Nanobody variants against a Chloroflexota hydroxylase

The target, a hydroxylase from Chloroflexota or possibly one domain of it: MTNERSLDEKLLEEGADWIAEMVSEELGGFIPSELCDLVMQAELKIRTETGDLLMDHDSMAERIMEIFIADPEVPTQDGAVSAFIVREILHWEDEFRSMAGHPRRVRG

The starting binder, a 116-residue nanobody: EVQLVESGGGLVQPGRSLTLSCAASGFTISDYIMGWYRQAPGKQRELVAAIFRSYPFYADSVKGRFTISRDNAKNSIYLQMNSLRPEDTALYYCAAKPGGSPDFYWGQGTQVTVSS

A model of the two together, with the target as the first chain:
């Protein structure tokens, strides 16, 4: 017997590797898919808790960074994980959602 | 003007192969996310495969059987479909997505029918 997963959980699984590849290509460096998973999980939590399904990427990245800075297992100190990188992941997540037929609108 | 023209669809038996082609005009595909989508009767349109630069994506239902490719010199993308199954029967669309927008340019579609 298998548990059904939400659409958002399925999209995270399907897209994380592709999103990591796109961000890595864009930045000219390696971004692990595990970071993309963490960002998208944090984003889902924030949208659920605030009820703001339209939150812009800059505001979302700021909130995600607050979570990451409080987490000693996320390397934020040397800029290895930064608001800029988080915004790029959010951008490519939205591109993936649009590709998959589940677009999300965000404030400009 | 922007056009996407699909070709290569047809009626084939299960287990056979087809190659779909999509020729683009009015824009250069190299900076777009290019994709193949399909819609079976009574179902929603679904993503089959997409490619941006050298990075393909495949729906789970087609991984290992379908291959997307692009030829920037011919401004075209292709879908090689191997080991076709009756559930692959659908109208197949070529699509191009400009970055930062949910809108797509769509072709008119090419029918693939897999039947005994």
């Amino acid at each position: 017997m298998t548990n059904e997963r939400s659409l958002d959980e399925k999209l995270l699984e399907e897209g994380a590797d592709w999103i990591a590849e796109m961000v890595s290509e864009e930045l000219g460096g390696f971004i692990p898919s595990e970071l993309c998973d963490l960002v998208m999980q944090a984003e889902l939590k924030i949208r659920t808790e605030t009820g703001d399904l339209l939150m812009d990427h800059d505001s979302m990245a700021e909130r995600i960074m607050e979570i990451f800075i409080a987490d000693p297992e996320v390397p934020t100190q040397d800029g290895a994980v930064s608001a800029f990188i988080v915004r790029e992941i959010l951008h490519w997540e939205d591109e993936f959602r649009s590709m998959a037929g589940h677009p999300r609108r965000v404030r400009g | 003007e922007v056009q996407l023209v699909e070709s290569g669809g047809g009626l084939v038996q299960p287990g056979r192969s087809l190659t779909l082609s999509c020729a683009a005009s009015g824009f250069t595909i190299s900076d777009y996310i290019m994709g193949w989508y399909r819609q079976a009767p009574g179902k929603q349109r679904e993503l089959v495969a997409a490619i941006f630069r050298s990075y393909p994506f495949y729906a789970d239902s087609v991984k290992g059987r379908f291959t997307i490719s692009r030829d920037n010199a011919k401004n075209s993308i292709y879908l090689q479909m191997n080991s076709l199954r009756p559930e692959d029967t659908a109208l197949y669309y070529c699509a191009a997505k400009p970055g930062g927008s949910p809108d797509f340019y769509w072709g008119q579609g090419t029918q693939v029918t897999v039947s005994s």

The site is helical and draws on two stretches of the target, E14 to E26 and H91 to A100. It mixes hydrophobic side chains, including W18, M22, W92, F96 and M99, with several glutamates. Residues are numbered sequentially along each chain, without an antibody numbering scheme.

All structures and binding effects here are computed, and none is measured. Each mutant carries one change to the binder and is compared with the reference, the best design up to that point. The first reference is the starting nanobody.

1. Is it true that Y55G would leave binding to the target unaffected? Prediction: No, binding would drop sharply. In the reference, Y55 of CDR2 rests against target E21, M22 and E25 and hydrogen-bonds to E25. The mutant has no reliably modelled pose, so its contacts are unknown. Glycine both removes the whole side chain and frees the backbone, and one plausible inference is that CDR2 becomes too flexible to hold its binding shape.

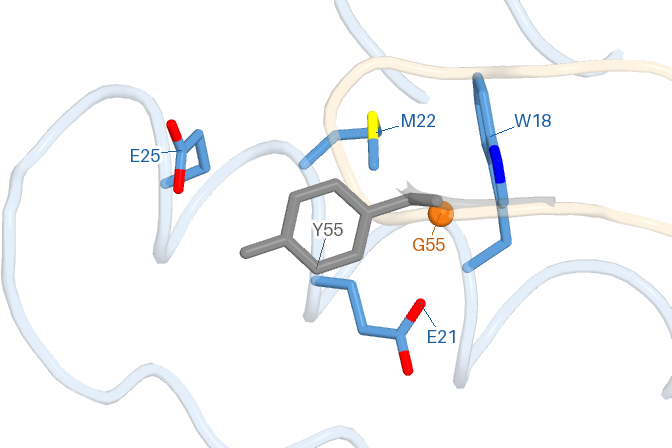
Y55G laid onto the reference pose, with the old side chain in gray, the new residue in orange and target W18, E21, M22 and E25 in blue. Dashes in these pictures mark polar contacts in a single prediction; the discussion ignores those that don't recur across predictions.

2. Rank P56M against the reference: which binds the target more strongly? Prediction: The reference is expected to bind more strongly. P56 in CDR2 only grazes target W18, so lost contact hardly explains the result, and the mutant cannot be placed with confidence. Proline's ring restricts the backbone, which suggests a role in shaping the loop that methionine cannot fill.

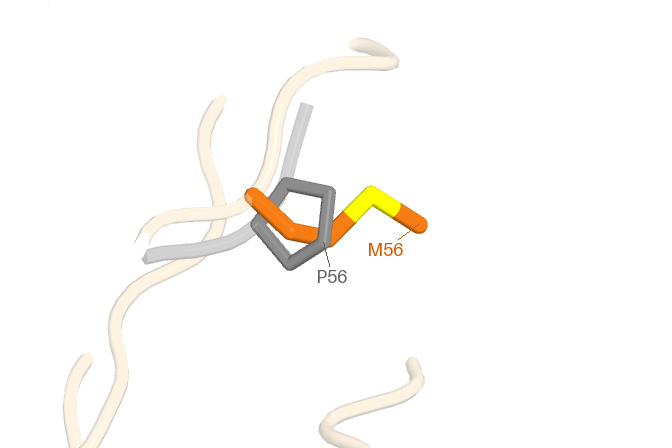
The P56M change, with no target residue near enough to be drawn.

3. What would you expect F52I to do to the strength of binding, if anything? Prediction: Probably weaken it greatly. F52 in CDR2 lies against target M22 and W92, bridging the two stretches of the site. No dependable pose emerges with isoleucine. Both side chains are hydrophobic, so the reach and flat face of the ring are probably what suit this patch.

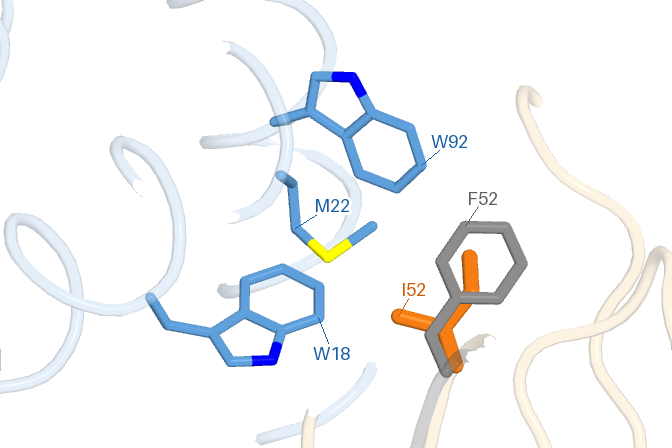
The F52I change beside target W18, M22 and W92.

4. Would P56L be considered an affinity-maturing change? Prediction: No, it severely erodes the computed affinity. Leucine offers more hydrophobic surface than the CDR2 proline that brushes target W18, yet the mutant's placement is uncertain. As with methionine, the added bulk seems not to make up for a less constrained backbone.

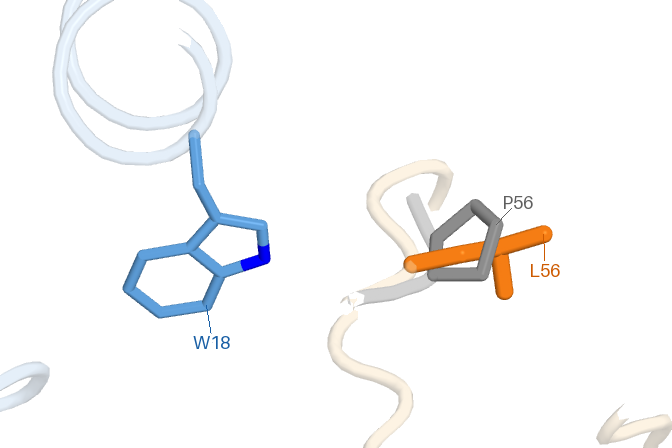
P56L laid onto the reference pose, with target W18.

5. How would you characterise the impact of R53G on the bound state? Prediction: The modelled bound state is strongly destabilised. R53 in CDR2 forms a salt bridge with target E25, bringing a positive charge to an acidic part of the site. The glycine mutant yields no trustworthy complex. Loss of the charge pair is a likely cause, and a looser loop may add to it.

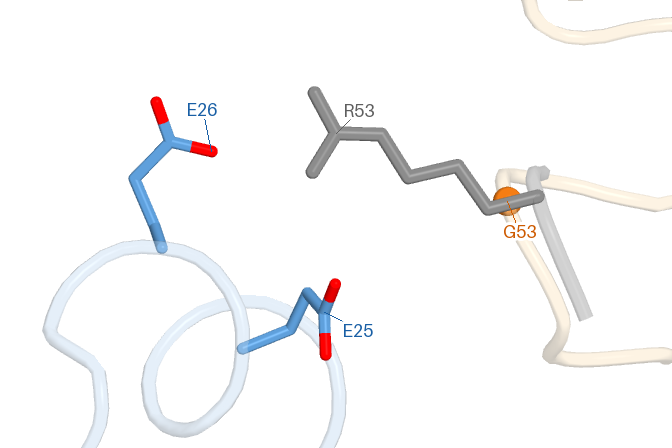
R53G laid onto the reference pose, with target E25 and E26.

6. Is it true that G100S would leave binding unaffected? Prediction: No, binding would drop. G100 in CDR3 hydrogen-bonds to target E95 through its backbone. Serine could in principle make the same bond, but the mutant's pose is too uncertain to tell. The loop may need a backbone angle or a close approach that is easiest without a side chain.

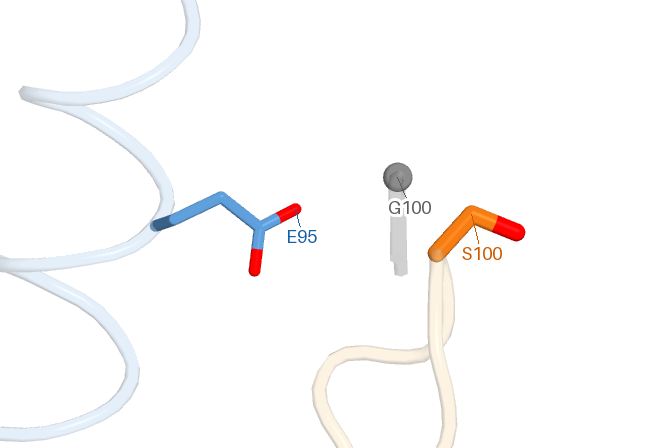
The G100S change beside target E95.

7. Rank I33F against the reference: which binds more strongly? Prediction: The reference appears stronger. I33 in CDR1 is among several binder residues gathered around target M99, along with L47, A50 and F57. With phenylalanine, no convincing bound arrangement is found. A larger, rigid ring may crowd a pocket that isoleucine already lines well.

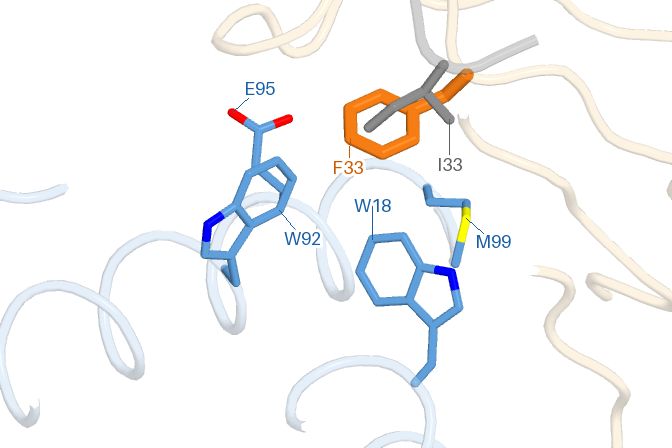
The I33F change among target W18, W92, E95 and M99.

8. What, if anything, would you expect R53N to do to binding strength? Prediction: Probably weaken it. Asparagine is polar, but it is short and neutral and cannot reproduce the salt bridge from CDR2 to target E25. Its own contacts cannot be assigned reliably. Together with R53G, this suggests that the position needs arginine's charge, its reach or both.

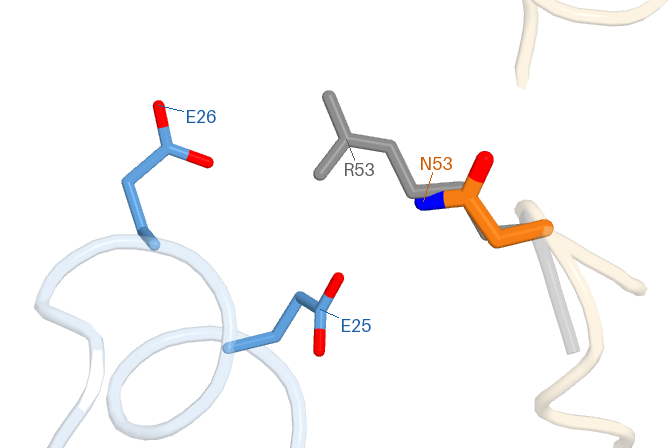
R53N laid onto the reference pose, with target E25 and E26.

9. Would P56F count as an affinity-maturing change? Prediction: No, the expected affinity falls steeply. An aromatic ring replaces the proline that skims target W18, and again the complex is poorly defined. Methionine, leucine and phenylalanine all lose ground here, which fits a structural role for proline in CDR2. All are also larger than proline, so crowding remains another explanation.

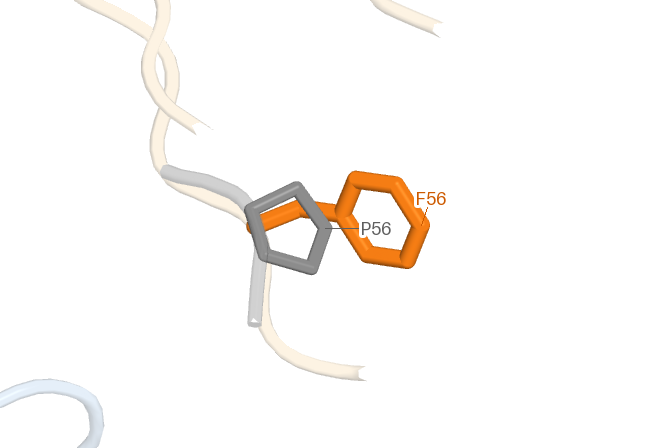
The P56F change, with no target residue close enough to appear.

10. How would you characterise the impact of I33D on the bound state? Prediction: The bound state is destabilised in the model. Aspartate puts a negative charge where CDR1 had a hydrophobic contact with target M99, and the mutant has no clear pose. Burying a carboxylate is costly, especially against an acidic surface. With I33F, this points to a need for a medium-sized nonpolar side chain.

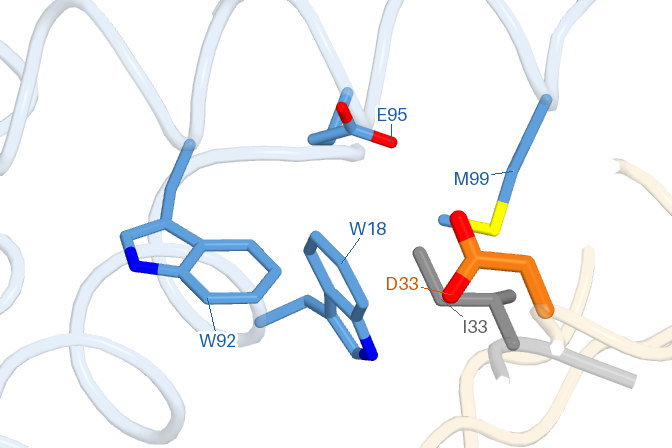
The I33D change among target W18, W92, E95 and M99.

11. Is it true that K97R would leave binding unaffected? Prediction: No, binding would fall by a large margin. K97 in CDR3 makes a salt bridge with target E95 and leans on target S98. Arginine keeps the charge, but the mutant cannot be positioned reliably. Its longer side chain and broader tip may not fit where lysine does, so charge alone seems insufficient.

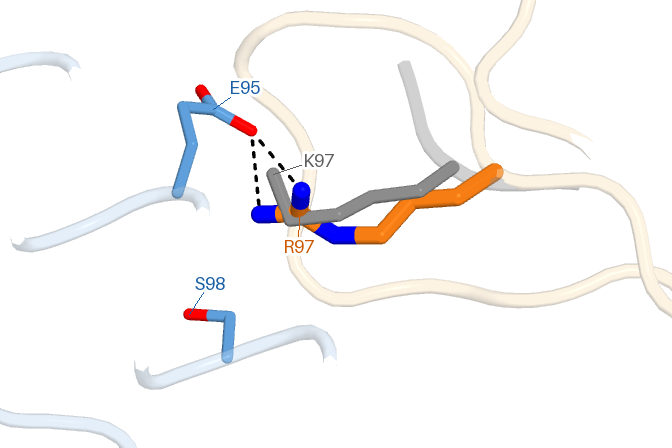
The K97R change beside target E95 and S98.

12. Rank Y55A against the reference: which binds more strongly? Prediction: The mutant appears stronger. Alanine gives up tyrosine's packing on target M22 and E25 and its hydrogen bond to E25. It still touches target E21, and its backbone hydrogen-bonds to target W18, while binder S54 gains a hydrogen bond to target E25. The small side chain may let CDR2 settle more favorably without becoming as flexible as it would with glycine. Y55A is carried forward in the new reference.

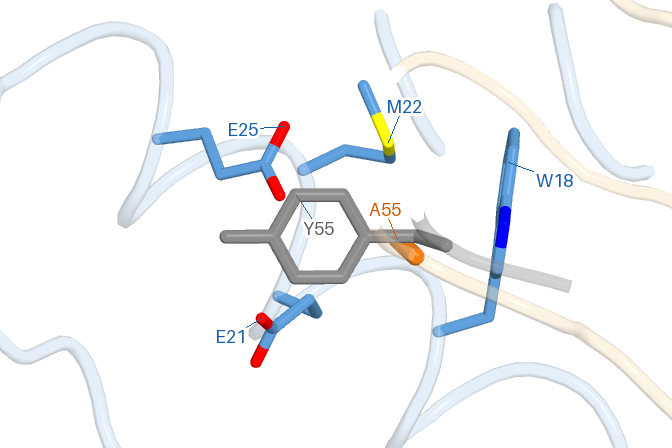
The Y55A change among target W18, E21, M22 and E25.

13. What would you expect F57V to do to binding strength, if anything? Prediction: Probably weaken it a great deal. F57 in CDR2 spans target E14, W18, F96 and M99, and no credible pose is obtained with valine. A short, branched side chain presumably cannot cover this broad, mostly hydrophobic surface.

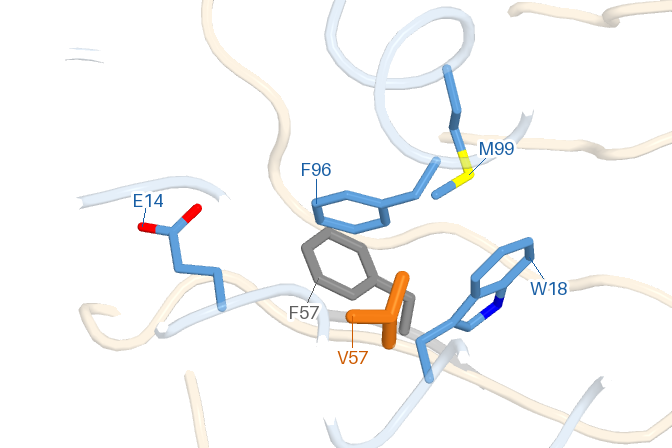
The F57V change among target E14, W18, F96 and M99.

14. Would F57Y be considered an affinity-maturing change? Prediction: No, the computed affinity stays about flat. Tyrosine retains the packing against target W18, F96 and M99 and loses that against E14. Set beside F57V, this suggests that the aromatic ring matters and that the hydroxyl brings no net benefit. The reference keeps F57.

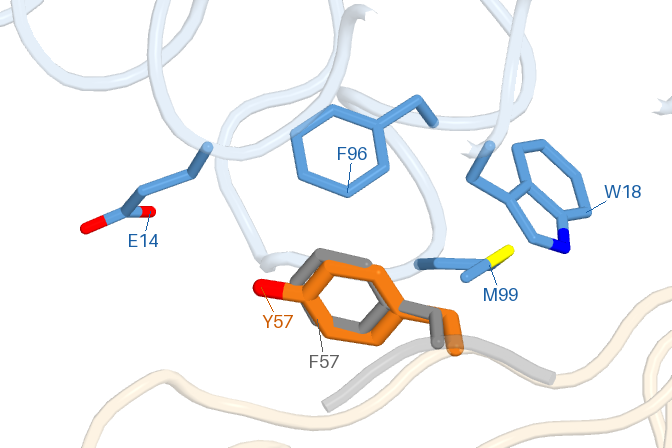
The F57Y change among target E14, W18, F96 and M99.

15. How would you characterise the impact of G99E on the bound state? Prediction: The modelled bound state is stabilised. Binder G99 in CDR3 makes only glancing contact with target E95. Glutamate hydrogen-bonds to target H91 and lies along H91, W92 and E95, while binder R53 gains contact with target M22. Adding an acid near target E95 could cause repulsion, but the new bond and packing apparently outweigh any such cost. G99E joins Y55A in the reference.

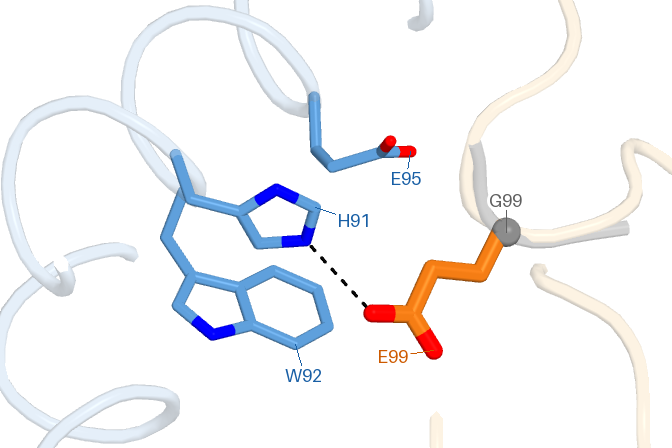
The G99E change beside target H91, W92 and E95.

16. Is it true that F52V would leave binding unaffected? Prediction: No, binding would drop. Valine in CDR2 still touches target M22 and W92 and adds W18. Elsewhere, binder R53 loses its packing on target M22, and binder E99 its packing on target E95. Binder D60 also parts from the like-charged target E14, which ought to help. As with isoleucine, a branched side chain probably fills the space less well than the ring, and here the wider interface seems to shift.

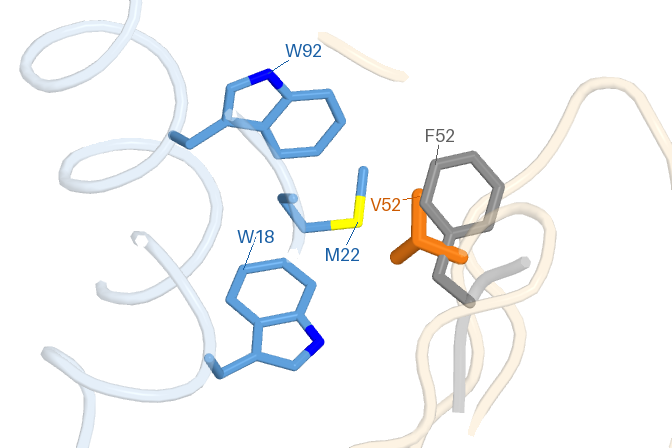
The F52V change beside target W18, M22 and W92.

17. Rank A55Y against the reference: which binds more strongly? Prediction: The reference is expected to bind more strongly. In the current reference, A55 touches target E21 and M22 and has a backbone hydrogen bond to target W18. Tyrosine keeps all of these and regains its packing and hydrogen bond with target E25. However, binder S54 loses its bond to that glutamate, and binder R53 and E99 lose their packing on target M22 and E95, respectively. Tyrosine's extra contacts appear to come at the expense of other binder residues, so alanine stays.

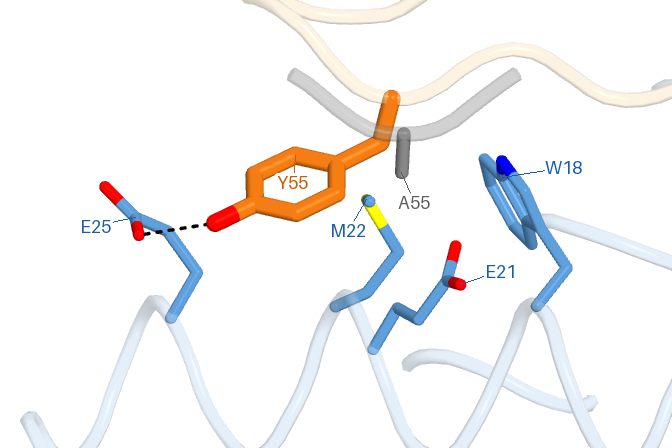
The A55Y change among target W18, E21, M22 and E25.

18. What would you expect E99D to do to the strength of binding, if anything? Prediction: Probably weaken it. Aspartate keeps the hydrogen bond from CDR3 to target H91, but loses glutamate's packing on target H91, W92 and E95, and its charge sits close to that of E95. Glutamate's extra methylene likely supplies contact surface while letting the carboxylate avoid the target's acid.

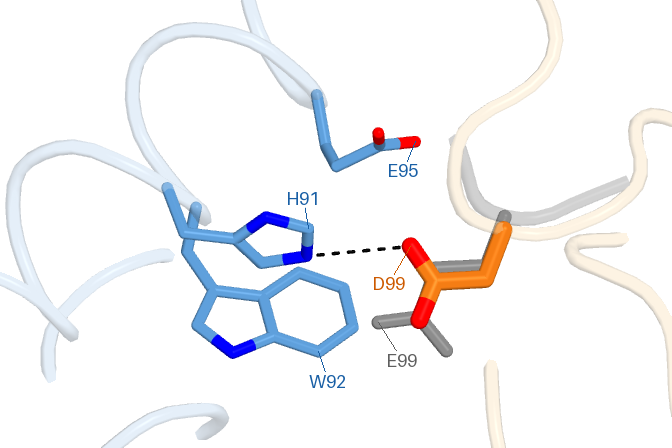
The E99D change beside target H91, W92 and E95.

The best design overall carries Y55A and G99E: EVQLVESGGGLVQPGRSLTLSCAASGFTISDYIMGWYRQAPGKQRELVAAIFRSAPFYADSVKGRFTISRDNAKNSIYLQMNSLRPEDTALYYCAAKPEGSPDFYWGQGTQVTVSS

It is predicted to bind far better than the starting nanobody, with moderate confidence in the modelled interface. In this complex, the salt bridge from binder R53 goes to target E26, while target E25 is engaged by binder S54.

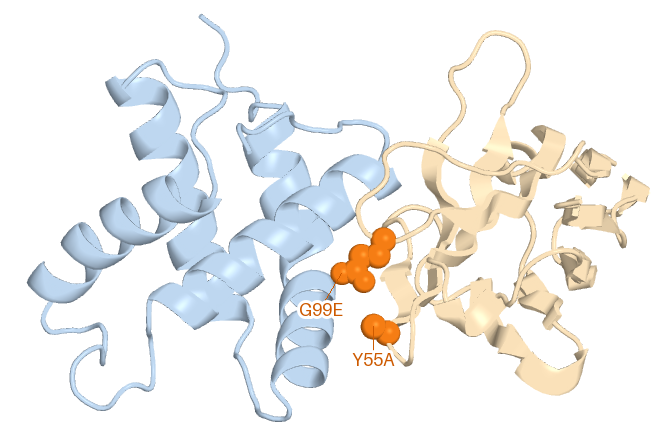
The whole final complex, with the target in pale blue, the binder in pale orange and the changed side chains, A55 and E99, as orange spheres.

What does this target want from a binder? The predictions favor a hydrophobic center, with phenylalanine at binder position 52 against target M22 and W92, and phenylalanine or tyrosine at 57 across target W18, F96 and M99. Binder I33 suits the pocket around target M99 better than a ring or an acid does. Binder L47 and A50 also line that pocket, and binder Y37 hydrogen-bonds to the methionine's backbone, though no mutant tests these positions.

Around that center, the predictions favor charged side chains of a particular length: arginine at binder position 53 near target E25 and E26, lysine at 97 for target E95, and glutamate at 99 for target H91. In the binder's loops they favor alanine at 55, proline at 56 and glycine at 100, probably for the shapes these residues allow. They argue against glycine at 53 or 55, bulky replacements at 56, and branched aliphatic side chains at 52 or 57. Even changes that preserve charge call for care, since both K97R and E99D lower predicted binding.